Target, a response regulatory domain-containing protein from unclassified Candidatus Omnitrophota: MNKILVIDDDQDLAEIIKAVLEYVGYSVLVSHEAKDGIIKAKEQKPDLILLDIVLPGMDGPEATKILKSENITKDIPVIFLTGLVSNEDTGSGLGSINIDGVEYQNIAKPFENEKLLEIIRSVLG

Starting minibinder: SKEFDEERASKEGRSFYRALKRLLKEGKINLTEEEAVEIMKNYFKDRGLDSEEFVEFIKEFFANQ

Folding the sequences together gives this model.
Amino acid sequence: MNKILVIDDDQDLAEIIKAVLEYVGYSVLVSHEAKDGIIKAKEQKPDLILLDIVLPGMDGPEATKILKSENITKDIPVIFLTGLVSNEDTGSGLGSINIDGVEYQNIAKPFENEKLLEIIRSVLG
Amino acid sequence: SKEFDEERASKEGRSFYRALKRLLKEGKINLTEEEAVEIMKNYFKDRGLDSEEFVEFIKEFFANQ
């Protein structure tokens, strides 16, 4: 059973995402801030991290740099959650975000259930 | 402790329904009525609890959209 870590400061959204993913058979961990999420990633070694770009304090890109700098977490795939329908604000195209020359997939909010699951399956198999 | 489990399920169900309703209204997630019902049922099933009341609340929410 694949394990997914969701990092999002919107507690209601994280709980609904957890319920969606549990429905299709994933094990889900939730964190509401980046520092706690990084700790859980090291301790629980999820197979995938869904990471909100906009977080209070340490944001998604900063958290990603930390995750990728450490051997125990650097190989865990990261998919970003974005709060914009068009995702035009930072030059980020729908479907990818570049951090330090590495491309990451993203999922725009509001996301449709089928799209969320399709992208996750494309990464985990 | 069946009575205790039913009380806890009612509280958790109300919280889950309120969260779902807020997210749909705020446009943070896009679910059909059928998807929302199935997710609620599974949420309660994983906890060994009856979802019937809250499934009706979800259906009423979508009927009023």
């Amino acid at each position: 059973m694949n394990k997914i870590l969701v990092i999002d400061d919107d507690q209601d959204l994280a709980e609904i995402i957890k319920a969606v993913l549990e429905y299709v058979g994933y094990s889900v961990l939730v964190s509401h801030e980046a520092k706690d999420g990084i700790i859980k990633a090291k301790e629980q070694k999820p197979d995938l991290i869904l990471l909100d770009i906009v977080l209070p304090g340490m944001d998604g890109p900063e958290a990603t740099k930390i995750l990728k700098s450490e051997n125990i977490t650097k190989d865990i795939p990261v998919i970003f959650l974005t709060g914009l329908v068009s995702n035009e604000d930072t030059g980020s195209g729908l479907g990818s975000i570049n951090i330090d020359g590495v491309e990451y997939q993203n999922i725009a909010k509001p996301f449709e259930n089928e799209k969320l699951l399709e992208i996750i399956r494309s990464v985990l198999g | 402790s069946k009575e205790f489990d039913e009380e806890r399920a009612s509280k958790e169900g109300r919280s889950f329904y309120r969260a779902l309703k807020r997210l749909l209204k705020e446009g943070k997630i896009n679910l059909t009525e059928e998807e929302a019902v199935e997710i609620m049922k599974n949420y309660f099933k994983d906890r060994g609890l009856d979802s019937e009341e809250f499934v009706e609340f979800i259906k009423e929410f979508f009927a009023n959209q």

All structures and outcomes here are a model's predictions, and none has been verified by experiment.

## Design 1

Problem: The binder's loop residue Asn30 touches the target's Glu112 and forms a backbone hydrogen bond with Phe111. True or false: Asn30Ile weakens predicted binding.

Solution: False, it strengthens, making this the running best. Ile30 keeps those contacts, packs against the target's Pro110 and adds a backbone bond to Asn113, which binder Glu35 now also hydrogen-bonds. The branched, nonpolar side chain probably helps seat the two loops together.

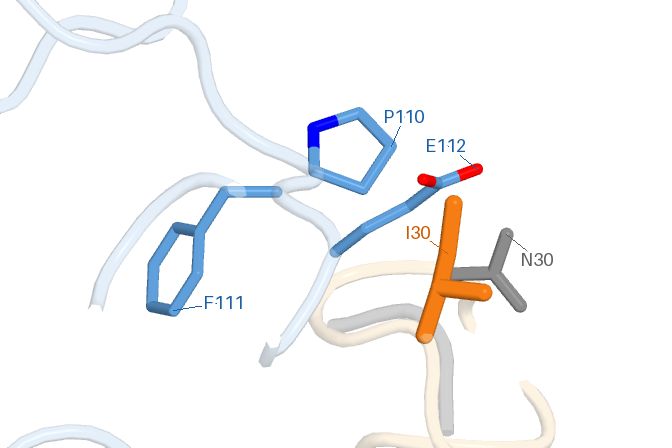
Asn30Ile beside the target's Pro110, Phe111 and Glu112, with the old side chain gray, the new one orange and target residues blue. Throughout, dashed lines are the polar contacts of just the one model drawn; the text counts only contacts that most of the models share.

## Design 2

Problem: On the binder's second helix, Asn42 touches the target's Tyr23, and Asp46 lies near its like-charged Glu22. I need a binder at least as good as the running best. Does Asn42Leu/Asp46Arg clear that bar?

Solution: No, it is predicted to fall short. Leu42 still meets Tyr23 and Arg46 forms a salt bridge with Glu22, so the contacts do not explain the loss.

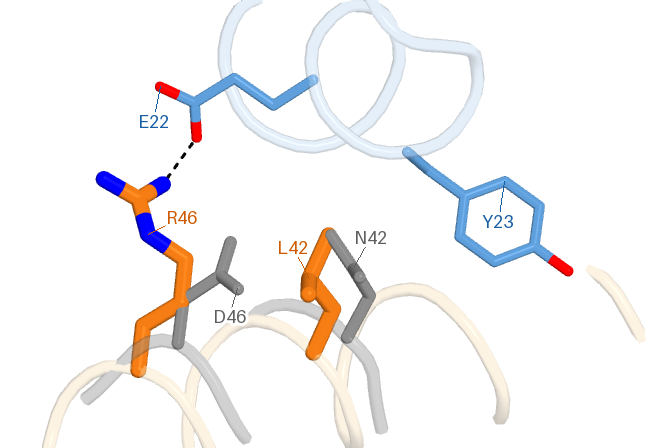
Asn42Leu/Asp46Arg with the target's Glu22 and Tyr23.

## Design 3

Problem: On the binder's first helix, Leu20 rests against the target's Ile16, and Arg22 forms salt bridges with its Asp10 and Asp12. Determine whether binding rises after Leu20Ala/Arg22Gln.

Solution: No, predicted binding falls sharply. Ala20 hardly reaches Ile16, and Gln22 makes no lasting contact. Losing both nonpolar packing and charge pairing probably outweighs a few gains elsewhere.

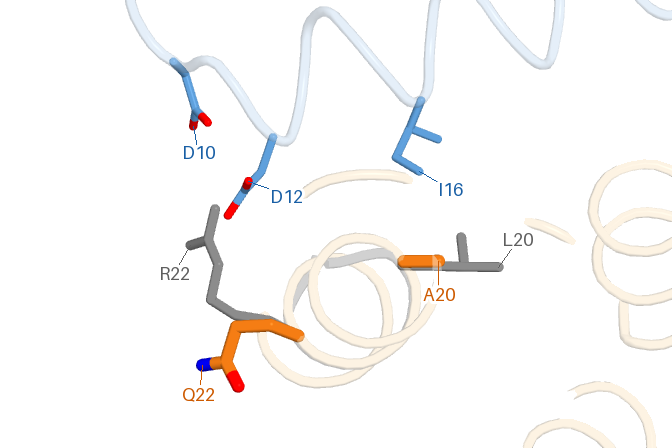
Leu20Ala/Arg22Gln with the target's Asp10, Asp12 and Ile16.

## Design 4

Problem: Binder Lys21 has no lasting target contact, while Asn42 touches the target's Tyr23. True or false: Lys21Arg/Asn42His makes a weaker binder.

Solution: False, it is predicted to be stronger and becomes the running best. Arg21 stays out of contact, while His42 meets both Glu22 and Tyr23. Its polar ring may suit that charged and aromatic pair, though neither substitution is tested alone.

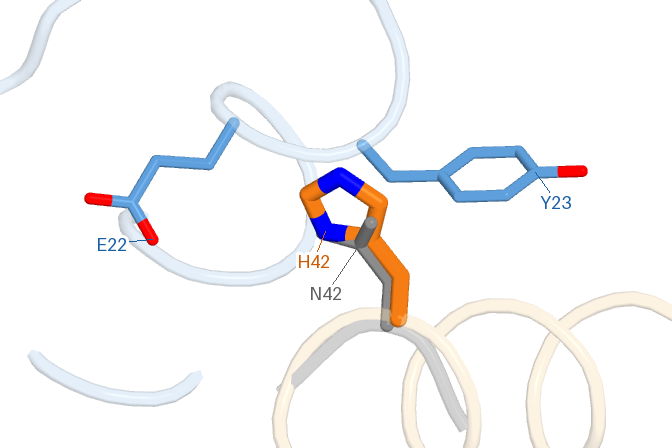
Asn42His with the target's Glu22 and Tyr23.

## Design 5

Problem: Binder Leu20 touches the target's Ile16, Arg22 pairs with Asp10 and Asp12, and Ile30 lies along Pro110 to Asn113. Is Leu20Met/Arg22Gln/Ile30Tyr at least as good as the running best?

Solution: Yes, it roughly matches it in the model, but is not kept. Met20 and Tyr30 preserve their positions' contacts, while Gln22 loses the salt bridges. This suggests that Leu20Ala was the costlier substitution in Design 3, although gains here could mask a loss.

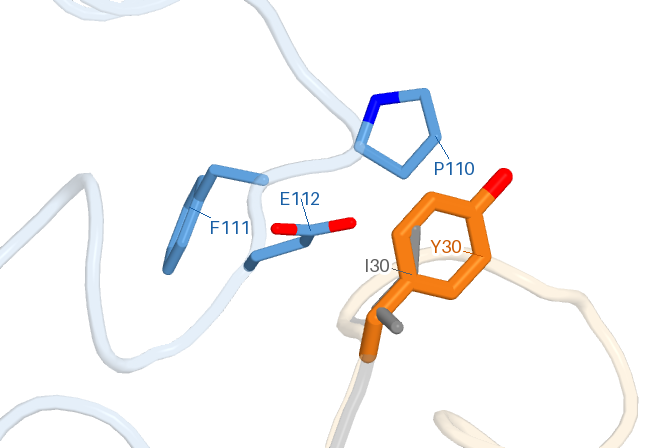
Ile30Tyr with the target's Pro110, Phe111 and Glu112.

## Design 6

Problem: Binder Leu20 contacts the target's Ile16, while Tyr43 and Arg47 only graze its Ala19 and Glu22, respectively. Determine whether binding rises after Leu20Asp/Tyr43Met/Arg47Val.

Solution: No, predicted binding drops steeply, and the model cannot place the binder reliably. Putting a charged aspartate against nonpolar Ile16 is a likely cause, though the other substitutions may contribute.

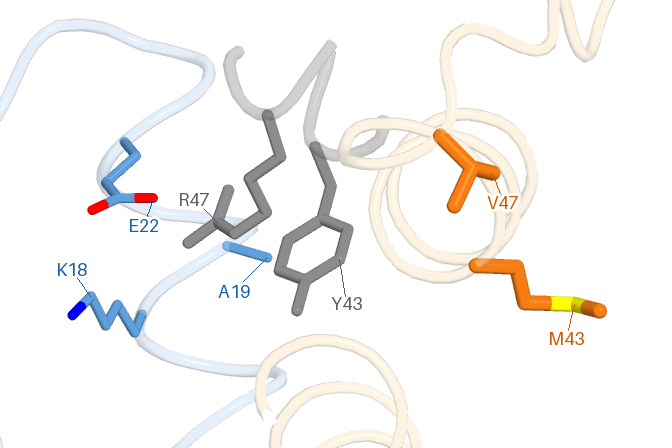
Tyr43Met/Arg47Val laid onto the earlier pose, with the target's Lys18, Ala19 and Glu22.

## Design 7

Problem: Binder Ile30 packs along the target's Pro110, Phe111 and Glu112, with backbone bonds to Phe111 and Asn113. True or false: Ile30Asn weakens binding.

Solution: True, predicted binding weakens. Asn30 retains both backbone bonds but packs only against Glu112, suggesting that isoleucine's advantage lies in covering the proline and phenylalanine.

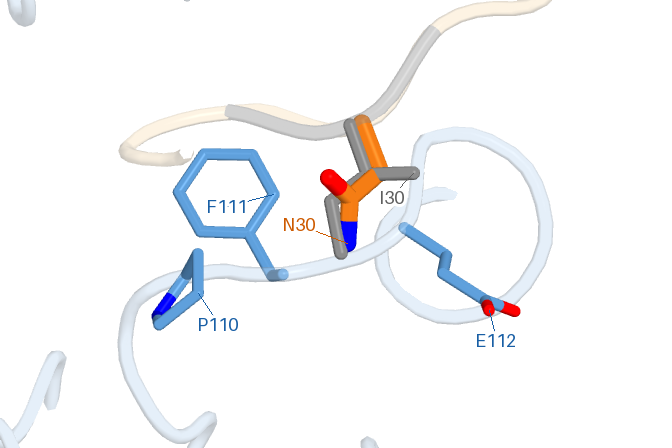
Ile30Asn with the target's Pro110, Phe111 and Glu112.

## Design 8

Problem: Binder Leu23, on the first helix, touches the target's Asp12, Leu13 and Ile16. In the binder's loop, Lys28 forms a salt bridge with Asp10. Does Leu23Val/Lys28Leu at least equal the running best?

Solution: Yes, it is predicted to surpass it and takes its place. Val23 keeps the same partners, while Leu28 trades the salt bridge for packing on Leu13 and a backbone bond to Phe111. Binder Phe16 and Tyr43 also engage the target's Glu15. Together, the substitutions may fit the nonpolar patch more snugly.

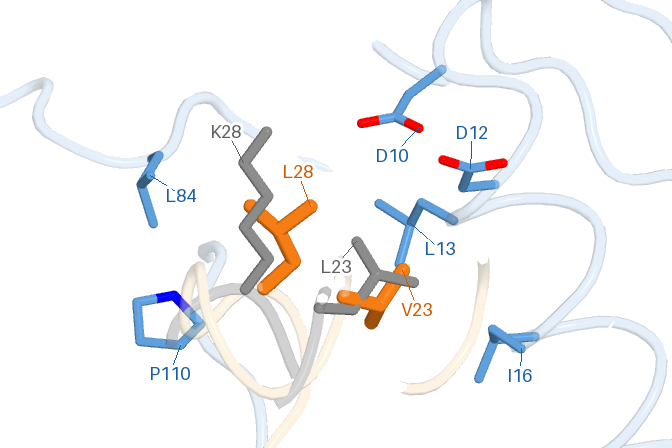
Leu23Val/Lys28Leu with the target's Asp10, Asp12, Leu13, Ile16, Leu84 and Pro110.

## Design 9

Problem: On the binder's second helix, Glu38 touches the target's Tyr23, and Tyr43 hydrogen-bonds to its Glu15. Determine whether binding rises after Glu38Val/Tyr43Lys.

Solution: No, predicted binding stays flat, and the running best stands. Val38 still meets Tyr23, and Lys43 forms a salt bridge with Glu15. Binder Leu28 loses its backbone bond, perhaps offsetting any gain.

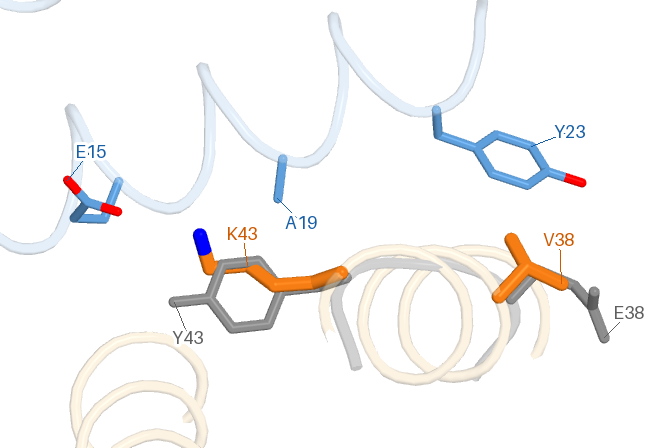
Glu38Val/Tyr43Lys with the target's Glu15, Ala19 and Tyr23.

## Design 10

Problem: Binder Phe16, on the first helix, covers the target's Glu15, Ile16 and Ala19, and Tyr43 hydrogen-bonds to Glu15. True or false: Phe16Ile/Tyr43Phe weakens binding.

Solution: False; predicted binding barely shifts, and neither substitution is kept. The new isoleucine still meets Glu15 and Ile16, while Phe43, lacking a hydroxyl, only brushes the target's Ala19. The lost hydrogen bond appears dispensable.

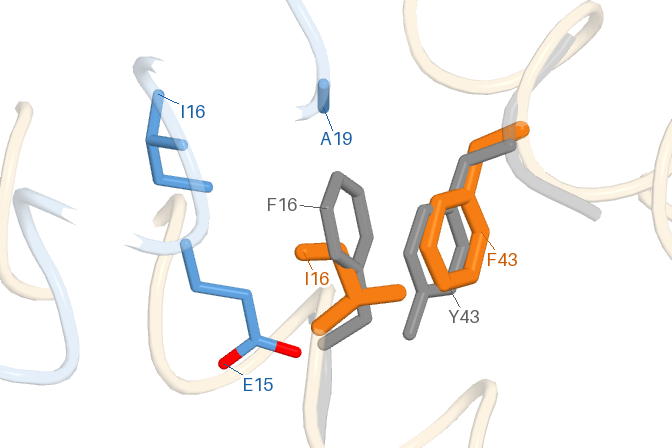
Phe16Ile/Tyr43Phe with the target's Glu15, Ile16 and Ala19.

## Design 11

Problem: Binder Glu12 and Glu33 make no lasting target contact, and Asp46 sits near the target's Glu22. I need at least the running best's binding. Does Glu12Arg/Glu33Leu/Asp46Lys deliver?

Solution: Yes, it exceeds it in the prediction and is carried forward. Arg12 and Leu33 remain out of contact, Lys46 packs against Glu22, and binder Tyr43 settles against the target's Glu15 and Ala19. Shedding three negative charges may suit this acidic surface. Lys46 cannot take sole credit, especially as Design 2 also made this position positive and fared worse.

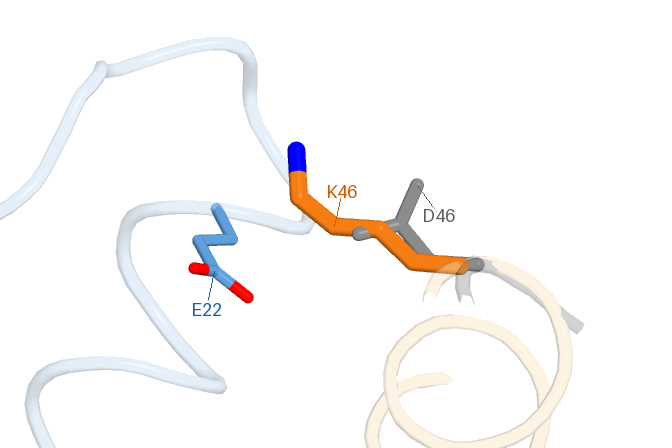
Asp46Lys with the target's Glu22.

## Design 12

Problem: Binder Val23 touches the target's Asp12, Leu13 and Ile16, Ile29 rests on Phe111, and Glu35 hydrogen-bonds to Asn113. Determine whether binding rises after Val23Phe/Ile29Thr/Glu35Gly.

Solution: No, predicted binding plunges, leaving no dependable bound structure. Phenylalanine may crowd the target's helix, threonine offers Phe111 less nonpolar surface, and glycine may loosen the binder's second helix. Their shares cannot be separated.

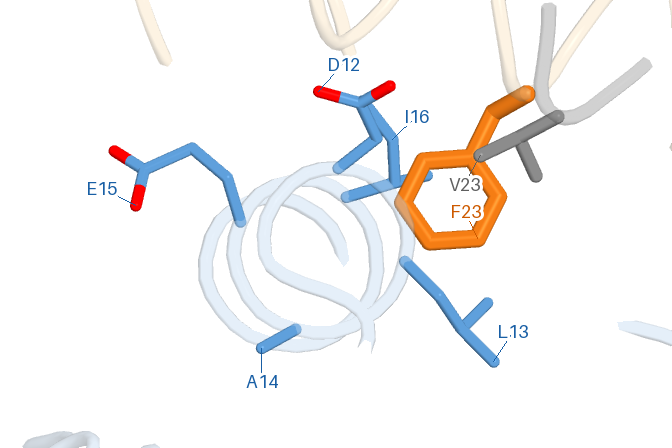
Val23Phe laid onto the earlier pose, with the target's Asp12, Leu13, Ala14, Glu15 and Ile16.

## Design 13

Problem: Binder Ala19 touches the target's Asp12, while Tyr43 contacts the target's Glu15 and Ala19. True or false: Ala19Arg/Tyr43Gln weakens binding.

Solution: False; predicted binding hardly moves, so the running best remains. Arg19 forms a salt bridge with Asp12, and Gln43 hydrogen-bonds to Glu22 instead of Glu15. Contacts lost by binder Phe16, Leu28 and Lys46 may cancel the benefit.

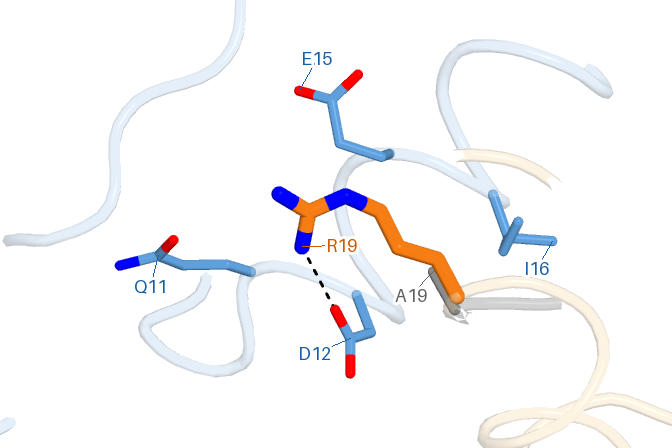
Ala19Arg with the target's Gln11, Asp12, Glu15 and Ile16.

## Design 14

Problem: Binder Leu20 packs against the target's Ile16, and Leu28 touches Leu13 while bonding to Phe111's backbone. Is Leu20Arg/Leu28Glu at least as good as the running best?

Solution: No, it is predicted to fall far short, with no trustworthy placement on the target. Both substitutions bring charge to nonpolar contacts. Position 28 once accommodated lysine, but glutamate may be repelled by the target's Asp10.

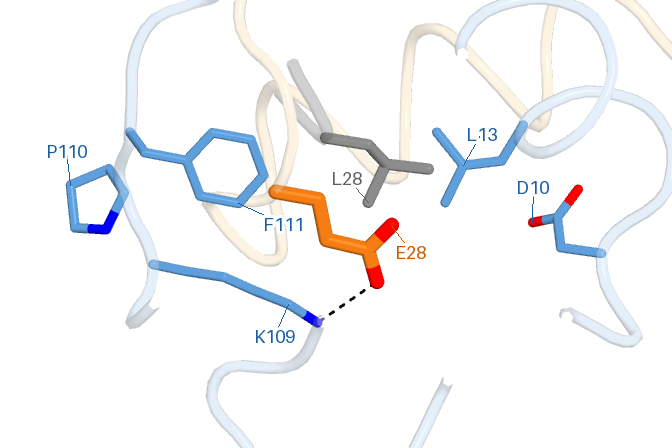
Leu28Glu with the target's Asp10, Leu13, Lys109, Pro110 and Phe111.

## Design 15

Problem: Binder Leu28 contacts the target's Leu13 and Phe111, and Glu38 touches its Tyr23. Determine whether binding rises after Leu28Phe/Glu38Gln.

Solution: No, modelled binding stays level, and the running best is unchanged. Both new residues keep the old contacts, suggesting that position 28 has room for a ring and position 38 needs no charge.

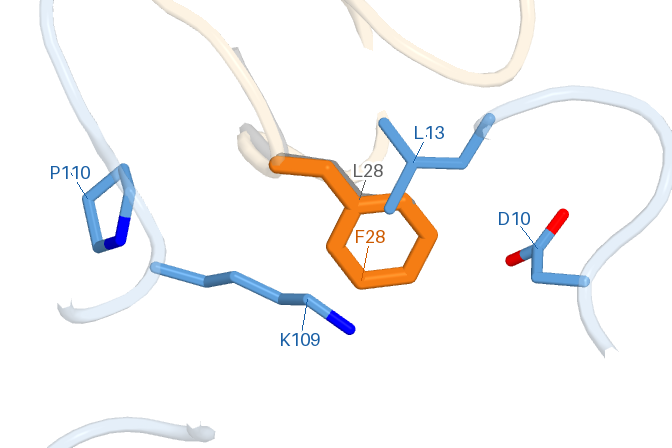
Leu28Phe with the target's Asp10, Leu13, Lys109 and Pro110.

## Design 16

Problem: Gly27, in the binder's loop, only skims the target's Pro110. True or false: Gly27Ala weakens binding.

Solution: True, predicted binding collapses, and no reliable complex emerges. So slight a contact does not explain this. Glycine probably permits a backbone turn that alanine strains, positioning the loop residues that follow.

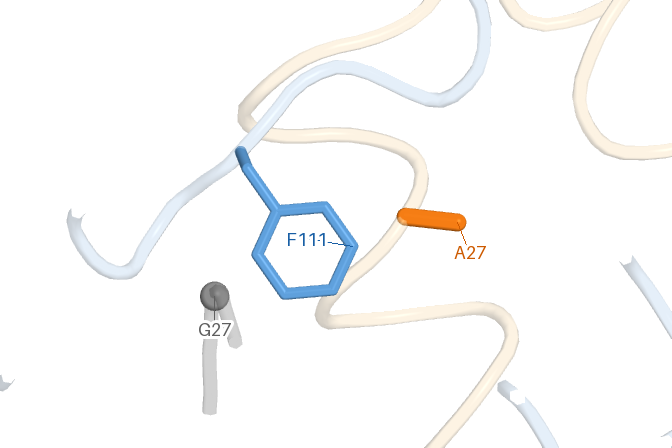
Gly27Ala laid onto the earlier pose, with the target's Phe111.

## What the target wants

The best design overall is Design 11, predicted to bind far better than the start. It carries Glu12Arg, Lys21Arg, Leu23Val, Lys28Leu, Asn30Ile, Glu33Leu, Asn42His and Asp46Lys.

Its sequence: SKEFDEERASKRGRSFYRALRRVLKEGLIILTLEEAVEIMKHYFKKRGLDSEEFVEFIKEFFANQ

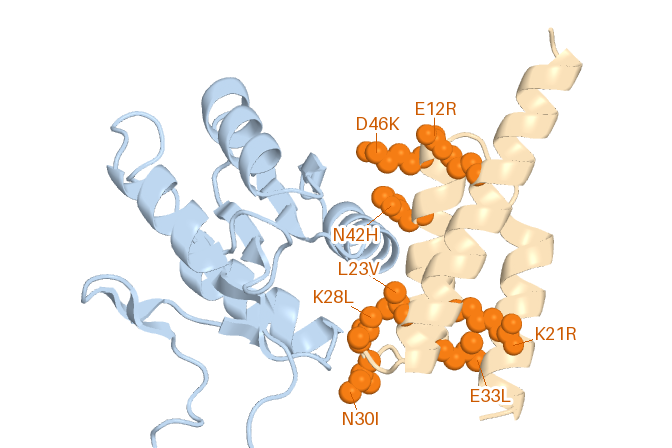
The whole final complex, with the target pale blue, the binder pale orange and side chains that differ from the start as orange spheres.

The predictions favor nonpolar cover for the target's Leu13, Ile16, Ala19 and Val20. The binder supplies it with phenylalanine or isoleucine at 16, leucine or methionine at 20, valine at 23, leucine or phenylalanine at 28, and isoleucine at 39. They also favor a binder loop bonded backbone to backbone with the target's Phe111 and Asn113, with Gly27 preserved, Ile29 on Phe111 and a substantial side chain such as Ile30 over Pro110.

At the edges, binder His42 and Lys46 near the target's Glu22 belong to favored combinations, while positions 38 and 43 accept varied side chains. Extra salt bridges alone do not assure a predicted gain. The predictions argue against replacing Gly27 or returning to Asn30. With less certainty, because these substitutions came in groups, they also disfavor a tiny or charged residue at 20, an acid at 28, and a bulky ring at 23 combined with Ile29Thr/Glu35Gly.